# Designing a minibinder against a Sphingomonas response regulator

The target was a response regulator from Sphingomonas.

Target sequence: MPHVLIIEDMFLFRQYLSDIATLAGAGSVALASTQDDAVASARGKAPDLILSDLKLSQGSGLAAIDAILADHGEIPVIIITGYPERCDRYVEQGRMLTKPVSPDVLLHTIRAAFASRNAAAPTMGTLGGIFGVQPVGGVQHANG

Starting minibinder sequence: MKKYDFSKLSERDQDLVSAIAWAGEVYAKKGKANEKSIEKFLRKYMKENGIDDEKILEVALELALKYIQ

All structures and binding outcomes described here were computed, and none was measured in an experiment.

## The first helix and its neighbours

The first candidate changed S to Q at position 18 and W to Y at position 22, both in the binder's first helix. S18 had rested against the target's F13, while W22 lay against the target's Y16, D19, I20 and P103 and hydrogen-bonded to D19. With these changes, the predicted association with the target improved, and both were carried forward.

Q18 kept F13, reached the target's K99 and P100, and hydrogen-bonded to the backbone of V101. Y22 covered the same patch as the tryptophan, though without the hydrogen bond in this model. Glutamine's longer reach is an attractive explanation, but neither change was tested alone.

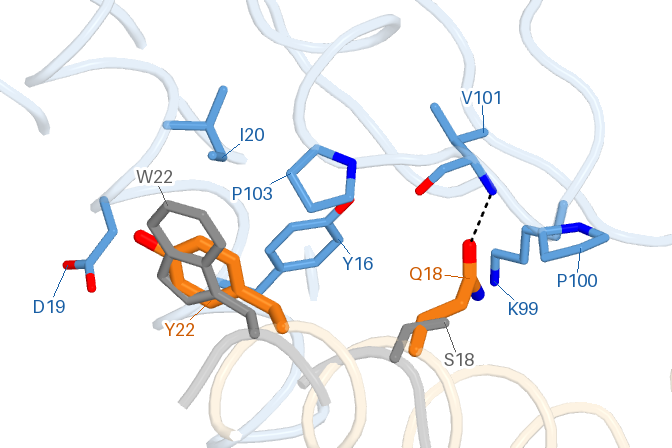
S to Q at position 18 and W to Y at position 22, with old side chains in gray, new ones in orange, and target residues including Y16, D19, K99 and V101 in blue. Each close-up shows one of several predicted models, with close polar atoms joined by dashes; some don't hold up in repeat predictions, and the text doesn't count them.

The next candidate changed Y to L at position 45, in the second helix, and L to F at position 63, in the third. Y45 had only grazed the target's L12, and L63 sat against the target's P100. According to the prediction, the pair made the binder much worse at holding the target. F63 still met P100, while L45 made no consistent contact. The ring may have been too bulky, or the tyrosine may have supported the binder's own fold.

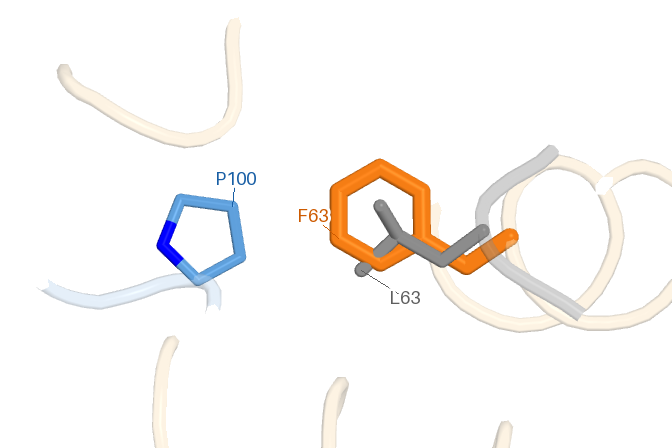
L to F at position 63, beside the target's P100.

## The acidic pocket

Two of the binder's acids were then swapped: E to D at position 11 and D to E at position 15. E11 had touched the target's Y83 and formed a salt bridge with R86. D15 touched the target's F13 and paired with K99, close to the acidic E8 and D53. According to the structural model, the swap decreased binding.

D11 traded its partners for a salt bridge with K99 and came near D53. E15 kept F13 and K99 and added M10, but also approached the target's D9. Crowding more negative charge into an acidic pocket probably cost something, though either change could have been responsible.

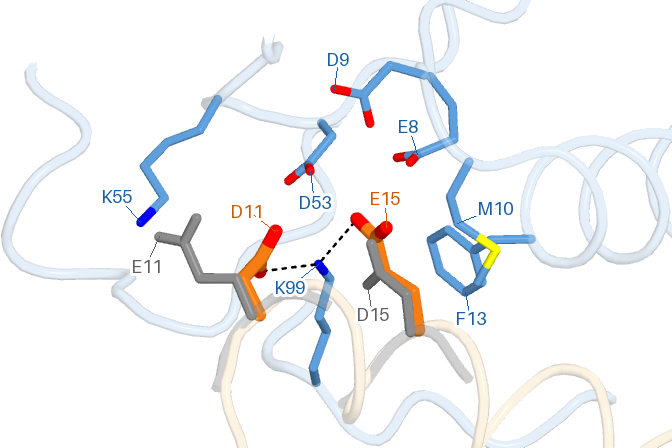
E to D at position 11 and D to E at position 15, with the target's E8, D9, D53 and K99.

## Around the target's P100 and L12

In the loop before the binder's first helix, one candidate changed F to W at position 6 and S to Y at position 10. F6 had lain against the target's K99 and P100, and S10 had no lasting contact. With these changes, the modelled association deteriorated sharply. W6 kept the same partners, Y10 found none, and the binder's E11 gained a salt bridge with K99. The contacts do not explain the loss; the loop may have accommodated the larger rings poorly.

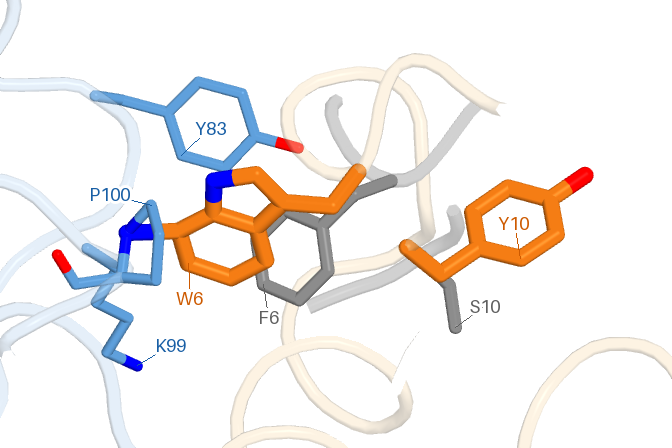
F to W at position 6 and S to Y at position 10, with the target's Y83, K99 and P100.

Next came L to Q at position 63 alone, replacing the leucine that rested on the target's P100. The prediction was that this made the binder worse at holding the target. Q63 only brushed the proline. A proline ring offers a nonpolar surface and no hydrogen-bond donor, so a polar amide was probably a poor substitute for a snugly fitting leucine.

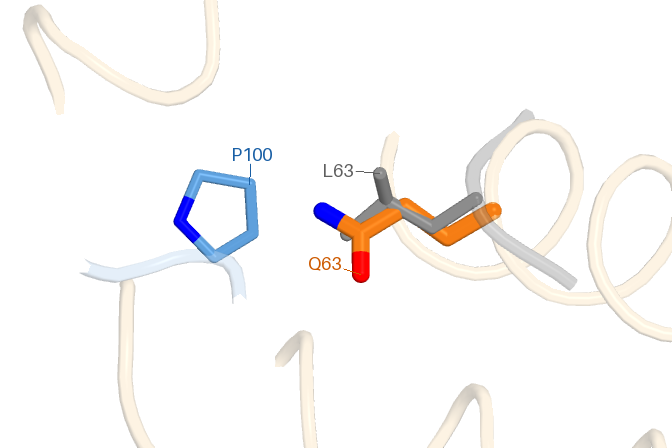
L to Q at position 63, next to the target's P100.

Another candidate combined Q to H at position 14 with N to M at position 49. The binder's Q14 had lightly touched the target's G82 and K99, and N49, in the second helix, lay against the target's L12. In the structural model, binding decreased greatly. The binder could no longer be placed on the target with confidence, so there were no reliable new contacts to interpret and no way to apportion the loss.

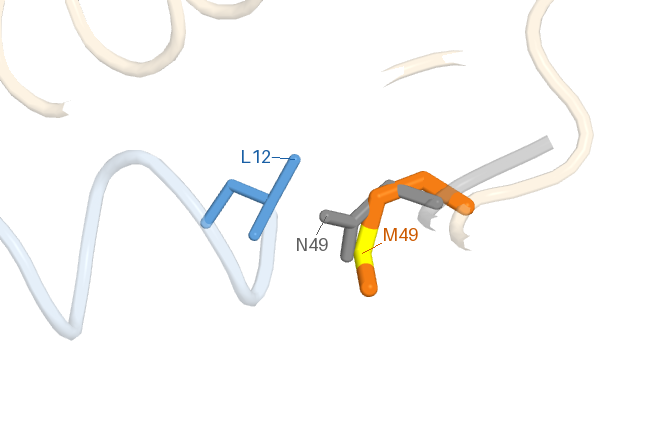
N to M at position 49, with the target's L12.

## The end of the third helix

Near the binder's C terminus, Y67 lay against the target's S102 and P103. With Y to W at position 67, the computed association improved, and the tryptophan was carried forward. W67 kept those contacts and extended to the target's V101. The broader indole ring probably covered this stretch more completely, and aromatic faces generally sit well against proline. Elsewhere, the binder's D15 came closer to the target's D9, a like-charge approach that did not cancel the gain.

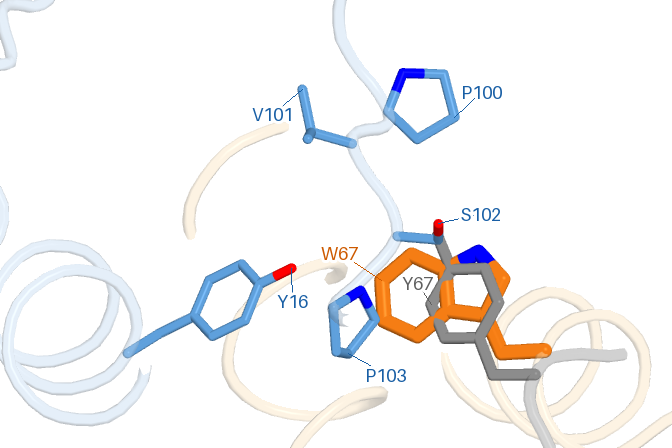
Y to W at position 67, with the target's P100, V101, S102 and P103.

## The start of the first helix

The following candidate changed R to K at position 12, where the arginine had no persistent target contact in the best design so far. According to the prediction, the binder was no better or worse at holding the target, and R12 stayed. K12 skimmed the target's M10, and the binder's D15 was no longer close to D9. Keeping the charge at so peripheral a position apparently changed little.

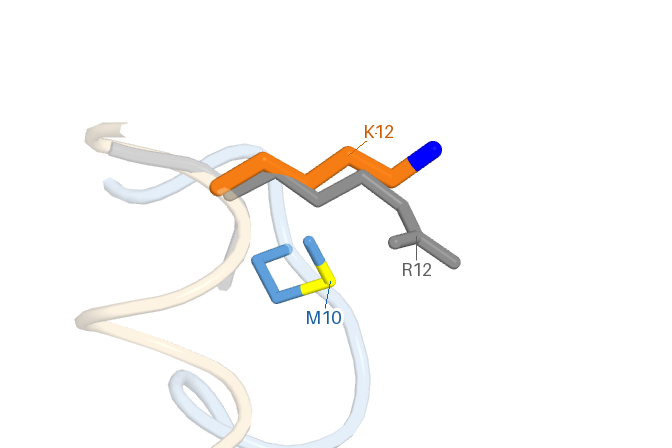
R to K at position 12, near the target's M10.

E to R at position 11 reversed the charge of a residue that had been touching the target's Y83. The model left binding essentially unaffected, and the change was not kept. R11 formed salt bridges with the target's D9 and D53 and a hydrogen bond to the backbone of K55, but also came near the positive K99. That repulsion, the lost Y83 contact and the cost of stripping water from charged groups may have offset the new bonds.

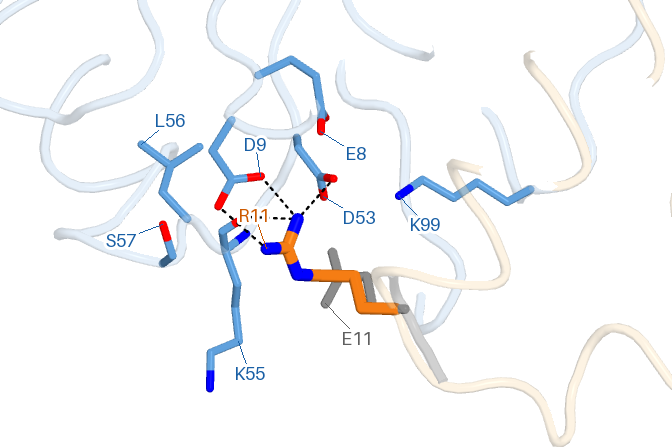
E to R at position 11, with the target's D9, D53, K55 and K99.

## Nonpolar contacts at M10 and P100

One candidate paired L to M at position 16 with L to S at position 63. These binder leucines had rested on the target's M10 and P100, respectively. The predicted association deteriorated markedly. M16 still touched M10, but S63 had no stable contact with the target. Losing the nonpolar cover on P100 would fit the earlier glutamine result, although the methionine may also have contributed.

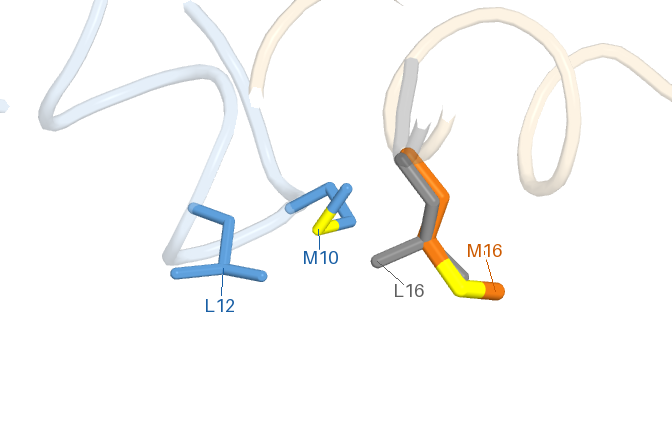
L to M at position 16, with the target's M10 and L12.

F to M at position 6 then replaced the ring lying against the target's K99 and P100. This was predicted to make the binder worse at holding the target. M6 retained P100 but lost K99. A flat phenyl ring can probably cover both the proline and the lysine's aliphatic stem in a way that a thin, flexible chain cannot.

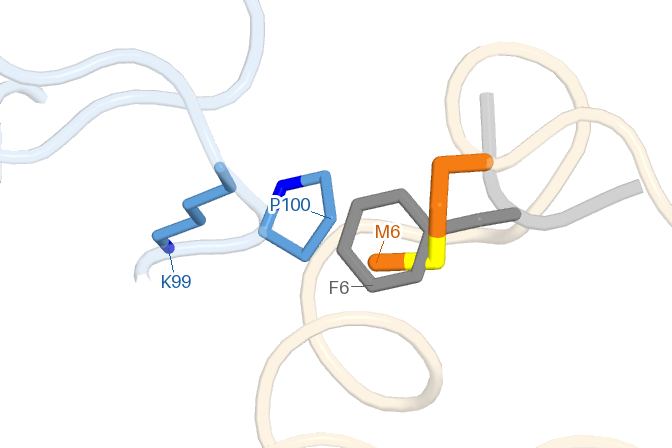
F to M at position 6, with the target's K99 and P100.

The next candidate changed L to W at position 16 and N to V at position 49, where the old residues had touched the target's M10 and L12, respectively. According to the structural model, this decreased binding. Both new side chains kept those partners, and the binder's D15 moved away from the target's D9, so the contacts give no clear reason. Greater hydrophobicity brought no new partners, and valine's modest helix propensity may have been a liability.

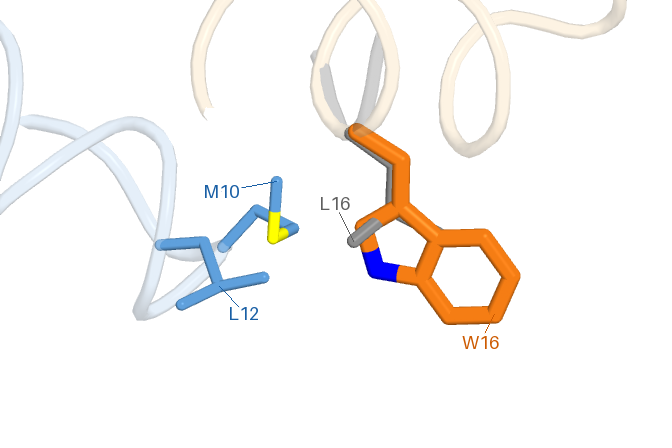
L to W at position 16, beside the target's M10 and L12.

## Around the target's D19 and P103

Farther along the first helix, a candidate changed V to K at position 26 and K to E at position 29. Neither old residue had made regular contact with the target. The modelled association seemed to hold, and neither change was retained. K26 formed a salt bridge with the target's D19, while E29 found no partner. Salt bridges at the rim of an interface compete with water and often add little, which may have been the case here.

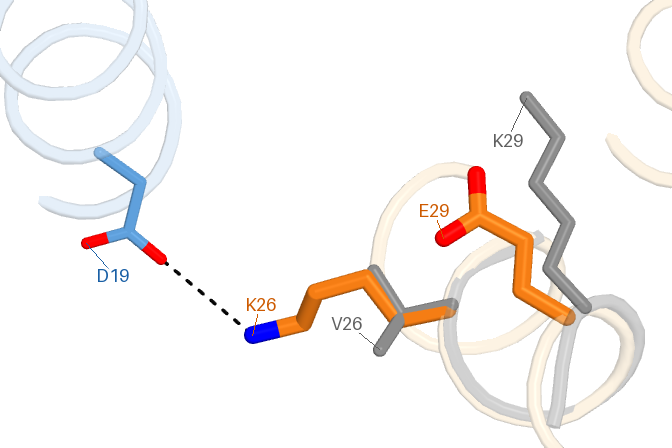
V to K at position 26 and K to E at position 29, with the target's D19.

W to V at position 67 replaced the indole that spanned the target's V101, S102 and P103. According to the prediction, the binder became far worse at holding the target. V67 made no sustained contact, and the binder's E25 and L63 also lost their contacts with P103 and P100. Tryptophan thus ranked above tyrosine and far above valine, suggesting that a large ring here helps seat neighbouring parts of the binder too.

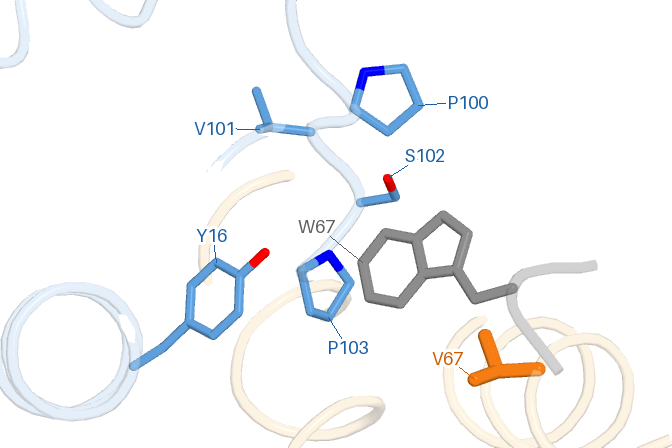
W to V at position 67, with the target's P100, V101, S102 and P103.

The binder's E25, which lay against the target's P103, was the subject of the next change, E to L at position 25. Computed binding was about the same, so the glutamate stayed. L25 touched the same proline. The aliphatic part of glutamate presumably already supplied what this contact needed.

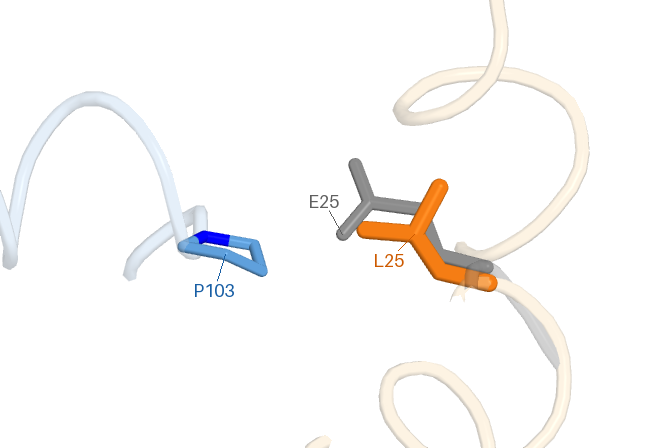
E to L at position 25, beside the target's P103.

## The N-terminal loop and second helix

Another candidate combined F to V at position 6 with Y to R at position 45. F6 had covered the target's K99 and P100, and Y45 had been in marginal contact with L12. With this pair, the predicted association deteriorated severely. V6 lost K99, as methionine had, while R45 still grazed L12. The smaller side chain at position 6 is a plausible cause, but both candidates that replaced Y45 fared very poorly, so the tyrosine may matter too.

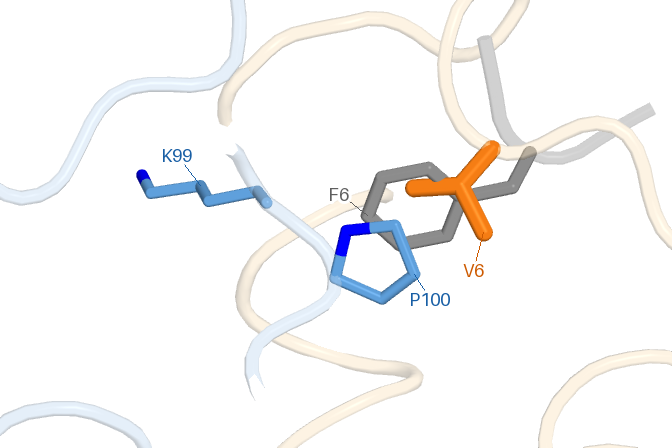
F to V at position 6, with the target's K99 and P100.

## The middle of the first helix

L to V at position 16 was then paired with Y to M at position 22. L16 had touched the target's M10. In the best design so far, Y22 lay against the target's Y16, D19, I20 and P103 and did hydrogen-bond to D19. The pair was predicted to make the binder much worse at holding the target.

V16 kept M10, whereas M22 kept Y16 and P103 and gained F13 but lost D19 and I20. The surroundings shifted as well: the binder's A19 met F13 and W67 met P100, while D15 lost F13 and Q18 lost K99. Removing the ring may have reseated the helix, although a beta-branched valine within it could also have contributed.

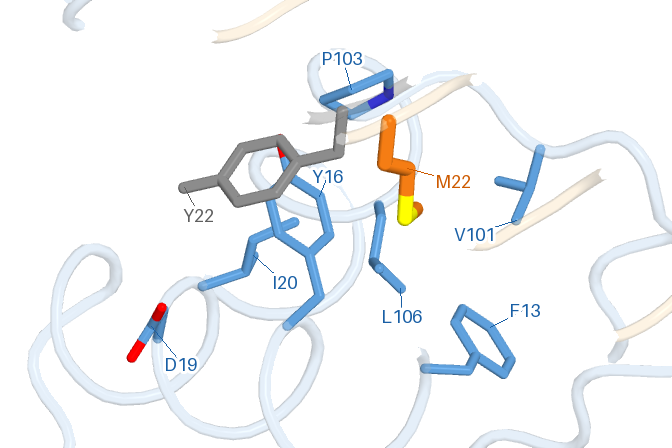
Y to M at position 22, with the target's F13, Y16, D19, I20 and P103.

D to Y at position 15 replaced an aspartate that touched the target's M10 and F13 and paired with K99, amid the acidic E8, D9 and D53. According to the structural model, this greatly decreased binding. Y15 touched M10, F13, D53 and K99 and hydrogen-bonded to D53 and the backbone of I80, but the salt bridge was gone. Since the candidate with glutamate here kept that bridge and still lost ground, the pocket probably favors both negative charge and small size.

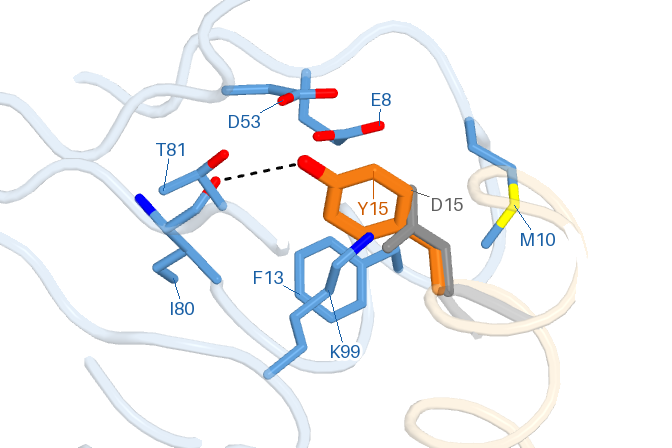
D to Y at position 15, with the old binder laid onto the new pose and the target's M10, F13, D53, I80 and K99 drawn.

Q to F at position 18 replaced the glutamine that lay against the target's F13, K99 and P100 and bonded to the backbone of V101. The computed association deteriorated drastically, and the model found no dependable placement for the binder. Phenylalanine's side chain cannot make that hydrogen bond, and its ring may not fit a site that accepted serine and glutamine.

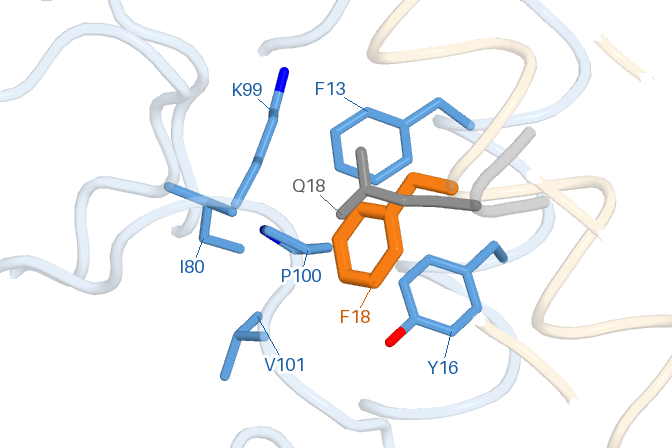
Q to F at position 18, with the target's F13, K99, P100 and V101.

## The resulting design

The best design overall carried S to Q at position 18, W to Y at position 22 and Y to W at position 67. It was predicted to bind far better than the starting design, with a confidently modelled interface.

Final sequence: MKKYDFSKLSERDQDLVQAIAYAGEVYAKKGKANEKSIEKFLRKYMKENGIDDEKILEVALELALKWIQ

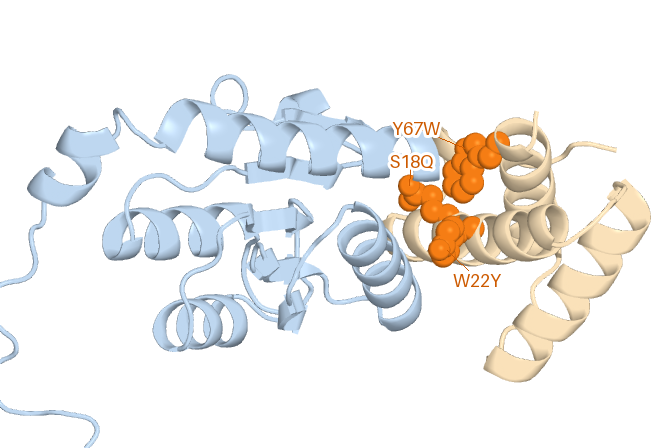
The whole final complex, with the target in pale blue, the binder in pale orange and the side chains that differ from the start as orange spheres.

## What this target wants from a binder

The predictions favor close coverage of the target's stretch from K99 to P103. On the binder, that means phenylalanine at position 6, leucine at 63 and tryptophan at 67, with glutamine at 18 bonding to the V101 backbone. Along the target's neighbouring helix, they favor an aromatic residue at binder position 22, against Y16, D19 and I20. At position 15 they favor a compact aspartate paired with the target's K99, despite the nearby acids.

The binder's L16, Y45 and N49 seem worth keeping, though they were only ever changed in pairs. Positions 11, 12, 25, 26 and 29 each tolerated a change, but new salt bridges from 11 and 26 brought no predicted gain. The models argue against a small side chain at 67, a polar one at 63, loss of the ring at 6, and bulky aromatics at 15 or 18.